The target is FliJ from Gammaproteobacteria, a component of the flagellar export machinery. Its binding site lies along helices, where aromatic and aliphatic side chains are bordered by polar and charged ones.

Target sequence: MGYHHPRARRLGIVLDLTRREEKDALQRWGDIQQRLTAEQEKRTQLNSYINDYRHQITTPSASAVSAGNIHNSLDFIQQIESALLQQETQISQLEAQNTSARNAYLETHNKADALEKMIERLEQEHQQGLNRLEQQESDEWANRRR

The starting design is a helical minibinder of 67 residues: PLTPRERLEGEILEGLFEQAFAALREAAGDDESDDAIRARVREAMRREFAPRQIEALERLMEEKRRQ

Backbone model:
């Protein structure tokens, strides 16, 4: 309890809880960002390998290949592209989770900042009240001397 | 030694293995060990891909272990 204004003391308890929620939301958002980045990097690398592979089997300067070998290589690409559609679904789901987690963090952050500013105003009002009381006491003392 | 085509097939399949493992790991929670999930992915890949492509993956992984 580091606050003087009674209402600021009560709000301070809520601020502490809200800052804890904010910290948890930031951690969850950070965890999702790491997962999303990792999946995006895997997608990029896999696409690069697939492009190199496709280039190798279709380049006119490549070694002589049989029709069967070309068929098997095209089947391989088709199987991998089908698996990549599954990966795109995973990345889309992570993107949605990332947006939701970011919004949860921003919401708790904004609530905590609002509470902090409200506490700050209450403490200023308390100090202004003390200043007026001190002035009144000085004026009363001066008047009694008269 | 691995040909350039075999190396690319191995790299592609290794990436797919890692993707499938991660997806099943996340779905399984604590109910299934990592080794059990790897075995499931391995079996699924053997059904989907030609033996020579699986051999390319295995040879690539062995080569990487030695480095």
């Amino acid at each position: 309890m580091g606050y003087h204004h009674p209402r600021a003391r009560r709000l301070g308890i809520v601020l502490d809880l809200t800052r804890r929620e904010e910290k948890d939301a930031l951690q969850r958002w950070g965890d999702i960002q790491q997962r999303l980045t990792a999946e995006q990097e895997k997608r990029t690398q896999l696409n690069s390998y697939i492009n190199d592979y496709r280039h190798q089997i279709t380049t006119p300067s490549a070694s002589a290949v049989s029709a069967g070998n070309i068929h098997n290589s095209l089947d391989f690409i088709q199987q991998i592209e089908s698996a990549l559609l599954q990966q795109e679904t995973q990345i889309s789901q992570l993107e949605a989770q990332n947006t939701s987690a970011r919004n949860a963090y921003l919401e708790t952050h904004n609530k905590a900042d609002a509470l902090e500013k409200m506490i700050e105003r209450l403490e200023q009002e308390h100090q202004q009240g003390l200043n007026r009381l001190e002035q009144q006491e000085s004026d009363e003392w001066a008047n009694r001397r008269r | 030694p691995l040909t350039p085509r075999e190396r690319l097939e191995g790299e592609i399949l290794e990436g797919l293995f890692e993707q499938a493992f991660a997806a099943l790991r996340e779905a399984a929670g604590d109910d299934e060990s990592d080794d059990a999930i790897r075995a499931r992915v391995r079996e699924a890949m053997r059904r989907e891909f030609a033996p020579r492509q699986i051999e390319a993956l295995e040879r690539l992984m062995e080569e990487k272990r030695r480095q």

All structures and outcomes here are computed predictions rather than measurements, and real binding may differ. Each candidate is made from, and compared with, the best design so far, called the working design.

Candidate 1 carries Q53→N in helix 3, and predicted affinity is higher. Both amides rest against target F76, so the contacts do not explain the advantage of the shorter one. N53 enters the working design.

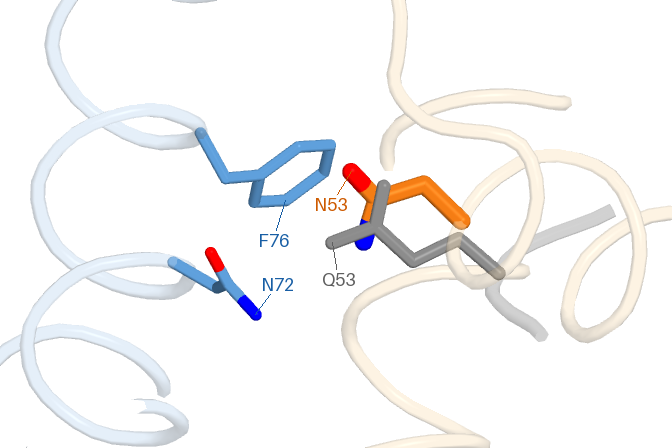
Q53→N beside target N72 and F76, with the old side chain gray, the new one orange and target residues blue. The close-ups each come from a single predicted structure, whose polar contacts are dashed; the discussion ignores those that don't recur across predictions.

In candidate 2, R5→L in helix 1 is computed to be favorable. Arginine lies against target Y53 and hydrogen-bonds to S73 and, through backbone, Q56. Leucine gives up those bonds but touches both Y53 and I57, suggesting that nonpolar contact is worth more here. L5 is kept.

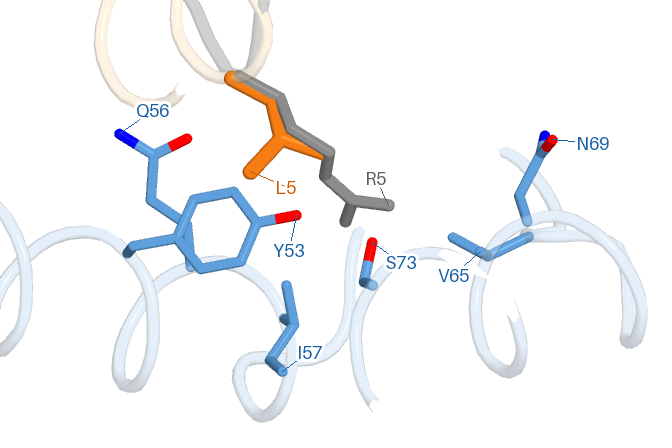
R5→L with target Y53, Q56, I57 and S73.

Candidate 3, L5→I + E26→L, leaves predicted affinity about the same. Isoleucine keeps target Y53 but loses I57, while L26, farther along helix 1, forfeits a salt bridge to target R35. Neither contact appears essential, and neither mutation is kept.

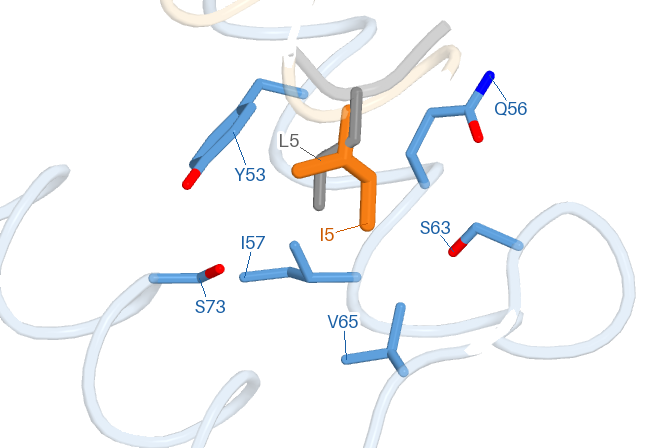
L5→I with target Y53, Q56 and I57.

With L16→Y in helix 1, candidate 4 is far less likely to bind, by the model. Leucine sits against target I80 and A83, whereas tyrosine meets A67 and I70 in a different binding pose. The larger, more polar ring probably cannot fit the original space.

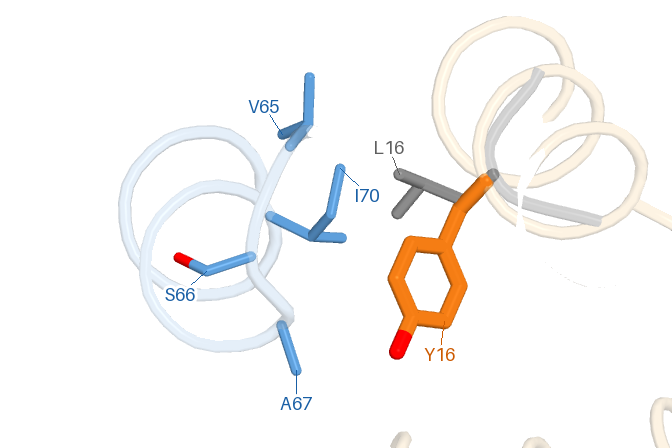
L16→Y near target A67 and I70, with the old binder laid onto the new pose.

Candidate 5 makes I12→V in helix 1 and is expected to reduce affinity greatly. Isoleucine nestles among target L46, Y49, I50, Y53, F76 and I80. Valine, one carbon smaller, no longer reaches Y53 and presumably underfills this hydrophobic pocket.

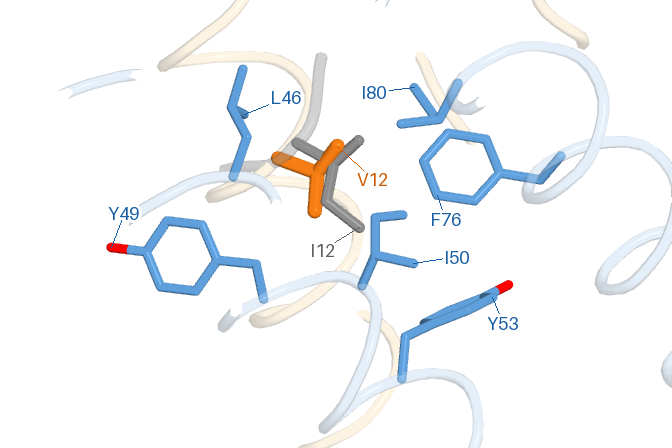
I12→V among target L46, Y49, I50, Y53, F76 and I80.

For candidate 6, R52→K in helix 3, the predicted effect is neutral. Either long, positively charged side chain leans on target N72, and the working design retains arginine.

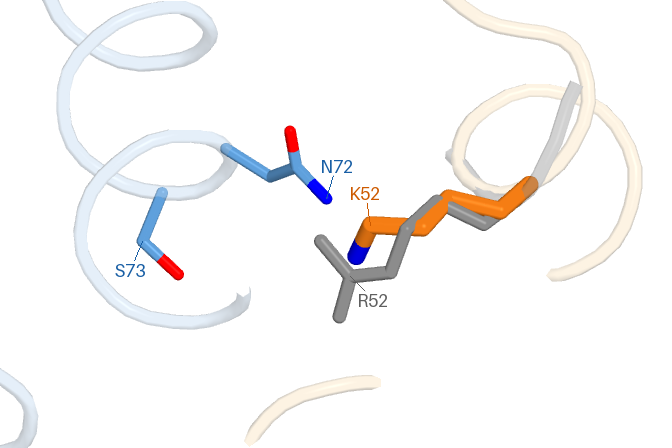
R52→K beside target N72 and S73.

Candidate 7, L8→E in helix 1, is computed to be strongly unfavorable. Leucine contacts target Y49, D52, Y53 and Q56, but with glutamate the binder cannot be placed reliably. Burying a negative charge beside D52 is a plausible cause.

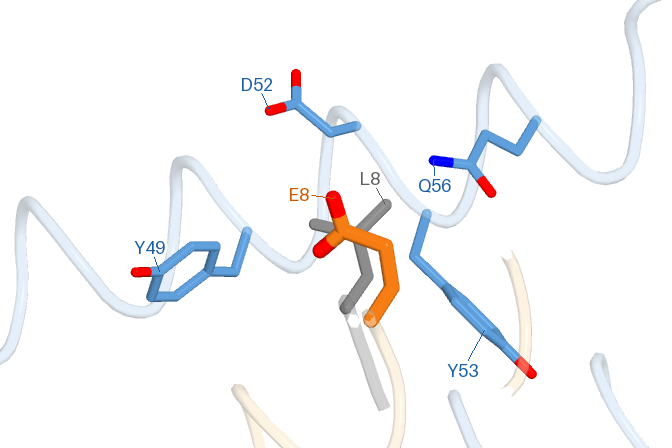
L8→E with target Y49, D52, Y53 and Q56.

Candidate 8 reverses a charge on helix 1 with E11→R, and predicted affinity hardly moves. Both side chains lie against target Y49, a contact that seems indifferent to the sign of the charge. E11 stays.

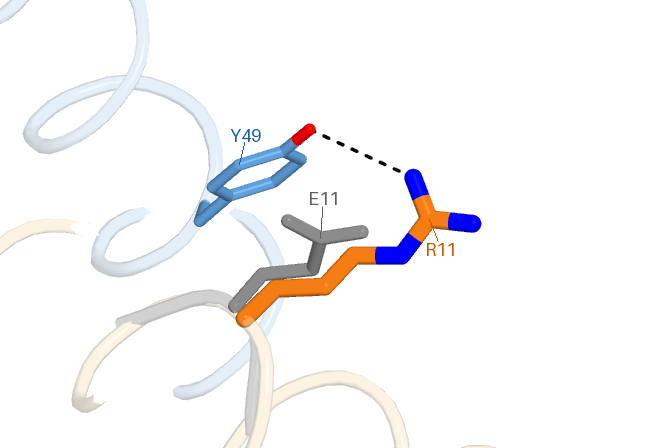
E11→R beside target Y49.

In candidate 9, F49→L in the loop before helix 3, predicted affinity is much lower. The phenyl ring covers target F76, Q79 and I80, while the leucine variant has no dependable modelled pose from which to read new contacts.

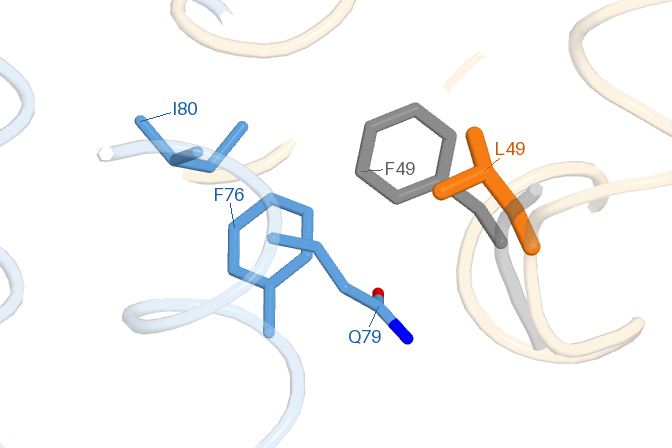
F49→L near target F76, Q79 and I80, with the variant laid onto the earlier design's pose.

Candidate 10, Q19→A in helix 1, is computed to be neutral and is set aside. Glutamine rests on target Q87, and alanine only grazes Q87 and Q90, so the amide apparently contributes little.

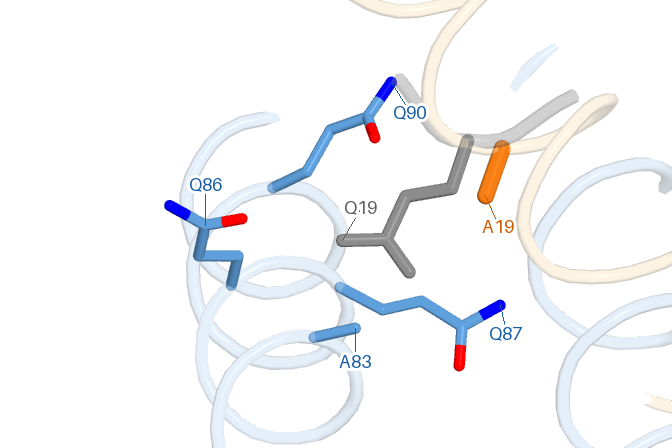
Q19→A with target Q87 and Q90.

Candidate 11 combines L5→F + E11→I, with a large negative predicted effect. F5 trades target Y53 and I57 for Q56, while I11 maintains the contact with target Y49. A poor fit of the ring is a reasonable inference, but neither mutation is tested alone.

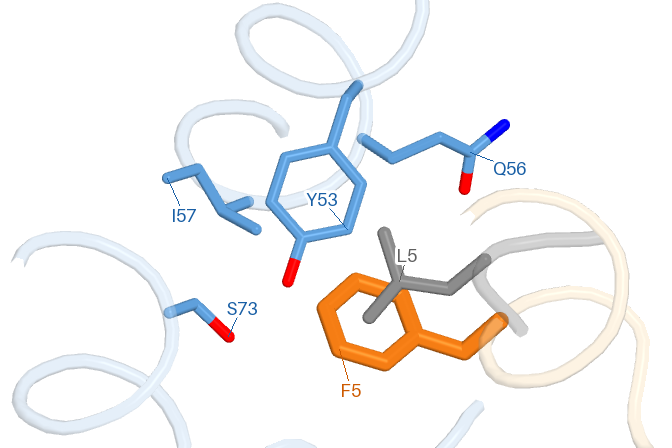
L5→F with target Y53, Q56 and I57.

With F49→T, candidate 12 is about as likely to bind as the working design, by the model. Threonine replaces the ring's contacts with target F76, Q79 and I80 by a hydrogen bond to Q79. That bond, which a leucine side chain cannot form, may compensate. The binder keeps F49.

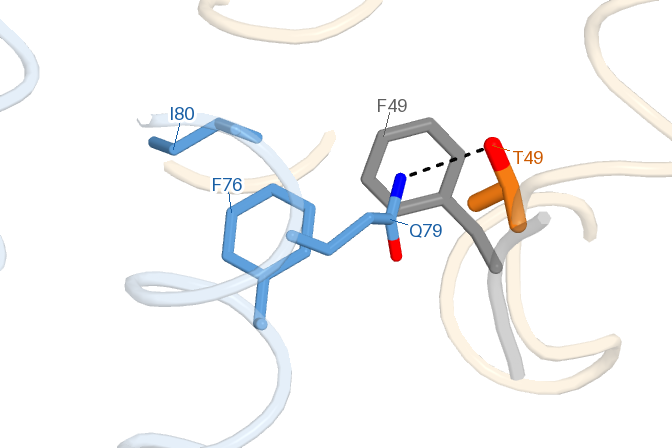
F49→T with target F76, Q79 and I80.

Candidate 13, L13→M in helix 1, is expected to leave affinity about unchanged. Methionine preserves the nonpolar contact with target F76, although binder F49 loses touch with target I80. L13 remains.

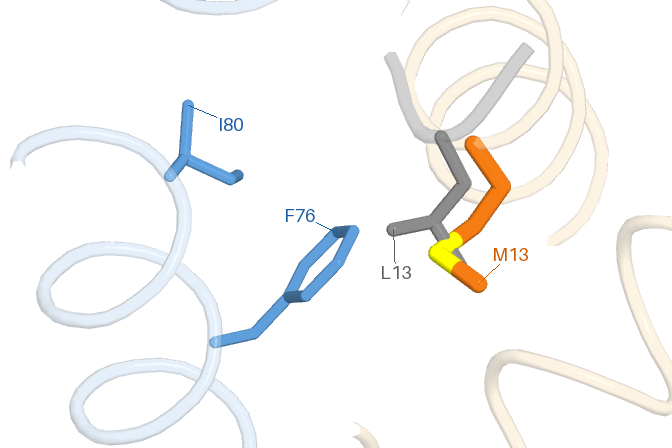
L13→M beside target F76 and I80.

In candidate 14, Q19→Y has no clear predicted effect. Tyrosine still touches target Q87 and adds hydrogen bonds to the backbone of target E39 and R43. The contacts do not explain the lack of benefit, and the mutation is not kept.

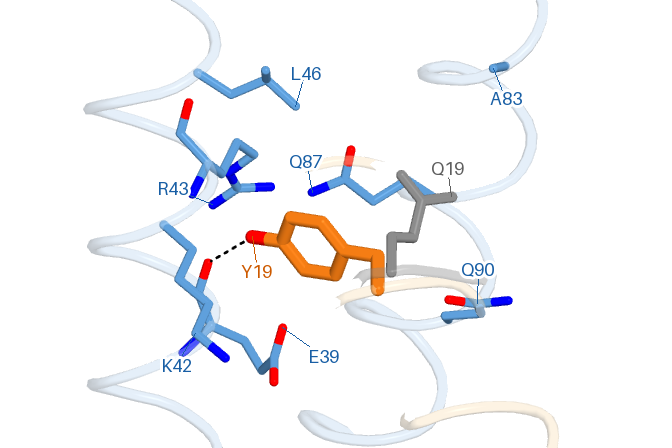
Q19→Y with target E39, R43 and Q87.

Candidate 15 pairs I12→F + Q19→L, and predicted affinity is lower. F12 retains target L46, Y49 and I80 and gains L84, but loses I50, Y53 and F76. L19 touches target K42 as well as Q87. Among other shifts, binder L8 leaves target Y49 and Q56, and binder E18 gains a salt bridge to K42. The bulky ring may unsettle the helix, though its role is not isolated.

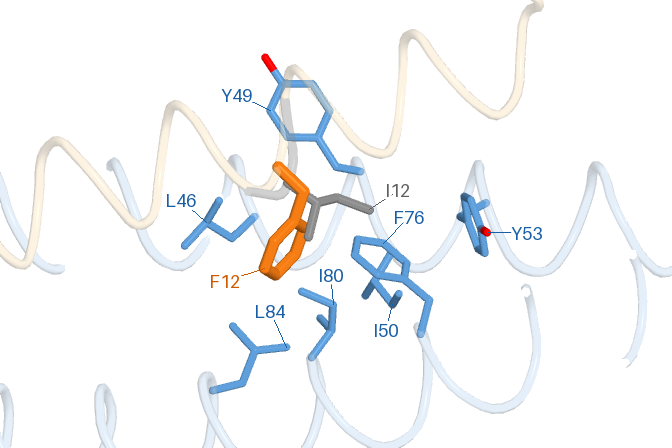
I12→F among target L46, Y49, I50, Y53, F76, I80 and L84.

Candidate 16, E26→D, is computed to make little difference. The shorter acid still forms the salt bridge with target R35, and the working design keeps E26.

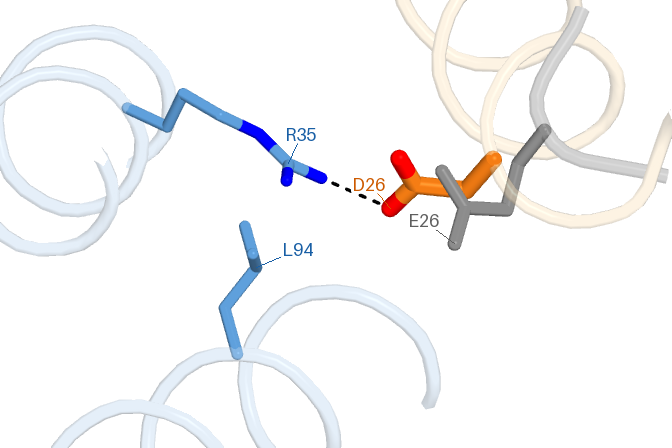
E26→D with target R35 and L94.

Candidate 17 carries F49→Q and is expected to reduce affinity sharply. In place of the ring's contacts with target F76, Q79 and I80, no reliable arrangement emerges. Since threonine is tolerated and leucine is not, polarity alone cannot explain this position; shape or loop conformation may matter.

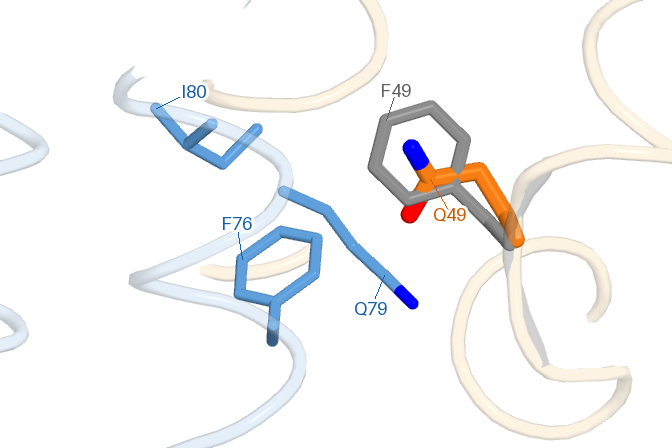
F49→Q near target F76, Q79 and I80, with the variant laid onto the earlier design's pose.

For candidate 18, Q19→I + A22→D in helix 1, the predicted effect is positive. I19 keeps target Q87 and adds K42 and R43, whose long side chains offer nonpolar surface. Where alanine merely brushes target Q90, D22 forms a salt bridge with K42, although it also lies against the like-charged target E39. Either mutation or both could account for the gain, and both join the working design.

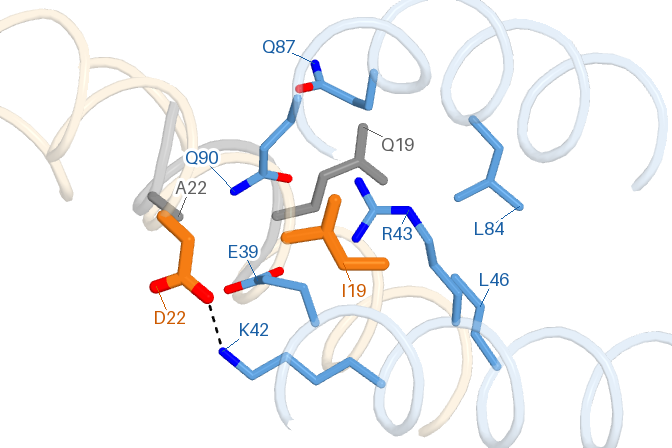
Q19→I + A22→D with target E39, K42, R43, Q87 and Q90.

Candidate 19, D22→A + N53→Q, is computed to be unfavorable. Alanine loses the bridge to target K42, while Q53 still meets target F76. Binder I19 slips from target K42 and R43, and binder L5 from target I57. New contacts, from binder E18 to K42 and binder E48 to target Q79, apparently do not compensate. Because N53→Q undoes candidate 1, the decline cannot be assigned to position 22 alone.

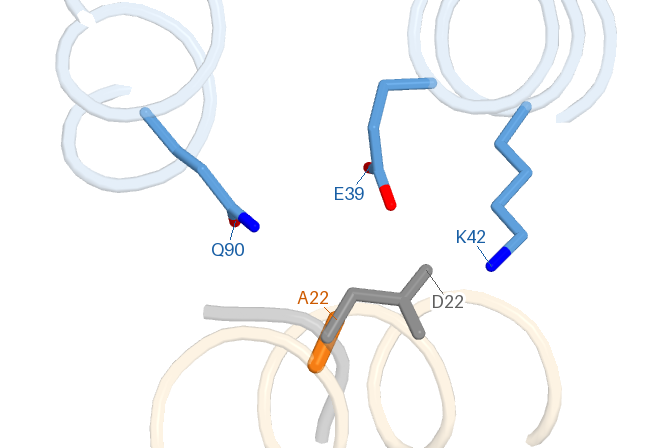
D22→A with target E39, K42 and Q90.

The best design overall is candidate 18, which carries R5→L + Q19→I + A22→D + Q53→N. Its predicted affinity is far higher than that of the starting design, and its interface is modelled with confidence.

Final sequence: PLTPLERLEGEILEGLFEIAFDALREAAGDDESDDAIRARVREAMRREFAPRNIEALERLMEEKRRQ

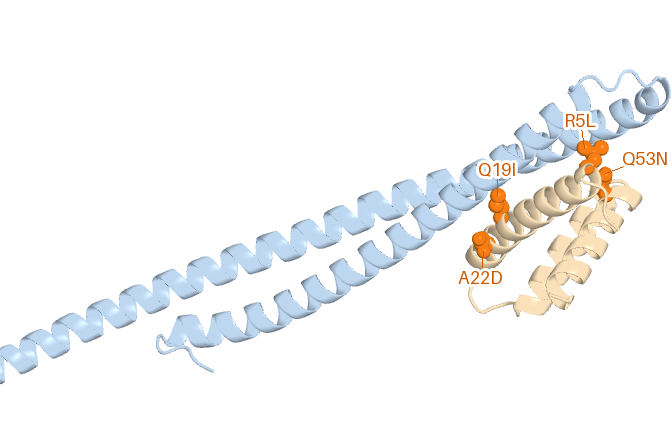
The final complex, with the target pale blue, the binder pale orange and side chains that differ from the start as orange spheres.

Against this target, the predictions favor a helix that presents closely fitting aliphatic side chains: isoleucine at binder position 12 in the pocket lined by target L46, Y49, I50, Y53, F76 and I80, and leucines at 5, 8 and 16. Binder E9, hydrogen-bonded to target Y53, accompanies them but is never varied. Around target F76 and Q79, the predictions favor asparagine over glutamine at binder position 53, and phenylalanine or threonine at 49. Near target K42 and R43, they favor binder I19 together with D22. Binder positions 11, 13, 26 and 52 tolerate the single mutations tried.

The changes to avoid, by the model, are a smaller side chain at binder position 12, an acid at 8, tyrosine at 16, and leucine or glutamine at 49. Phenylalanine at 5 or 12 is also suspect, though each is seen only alongside another mutation.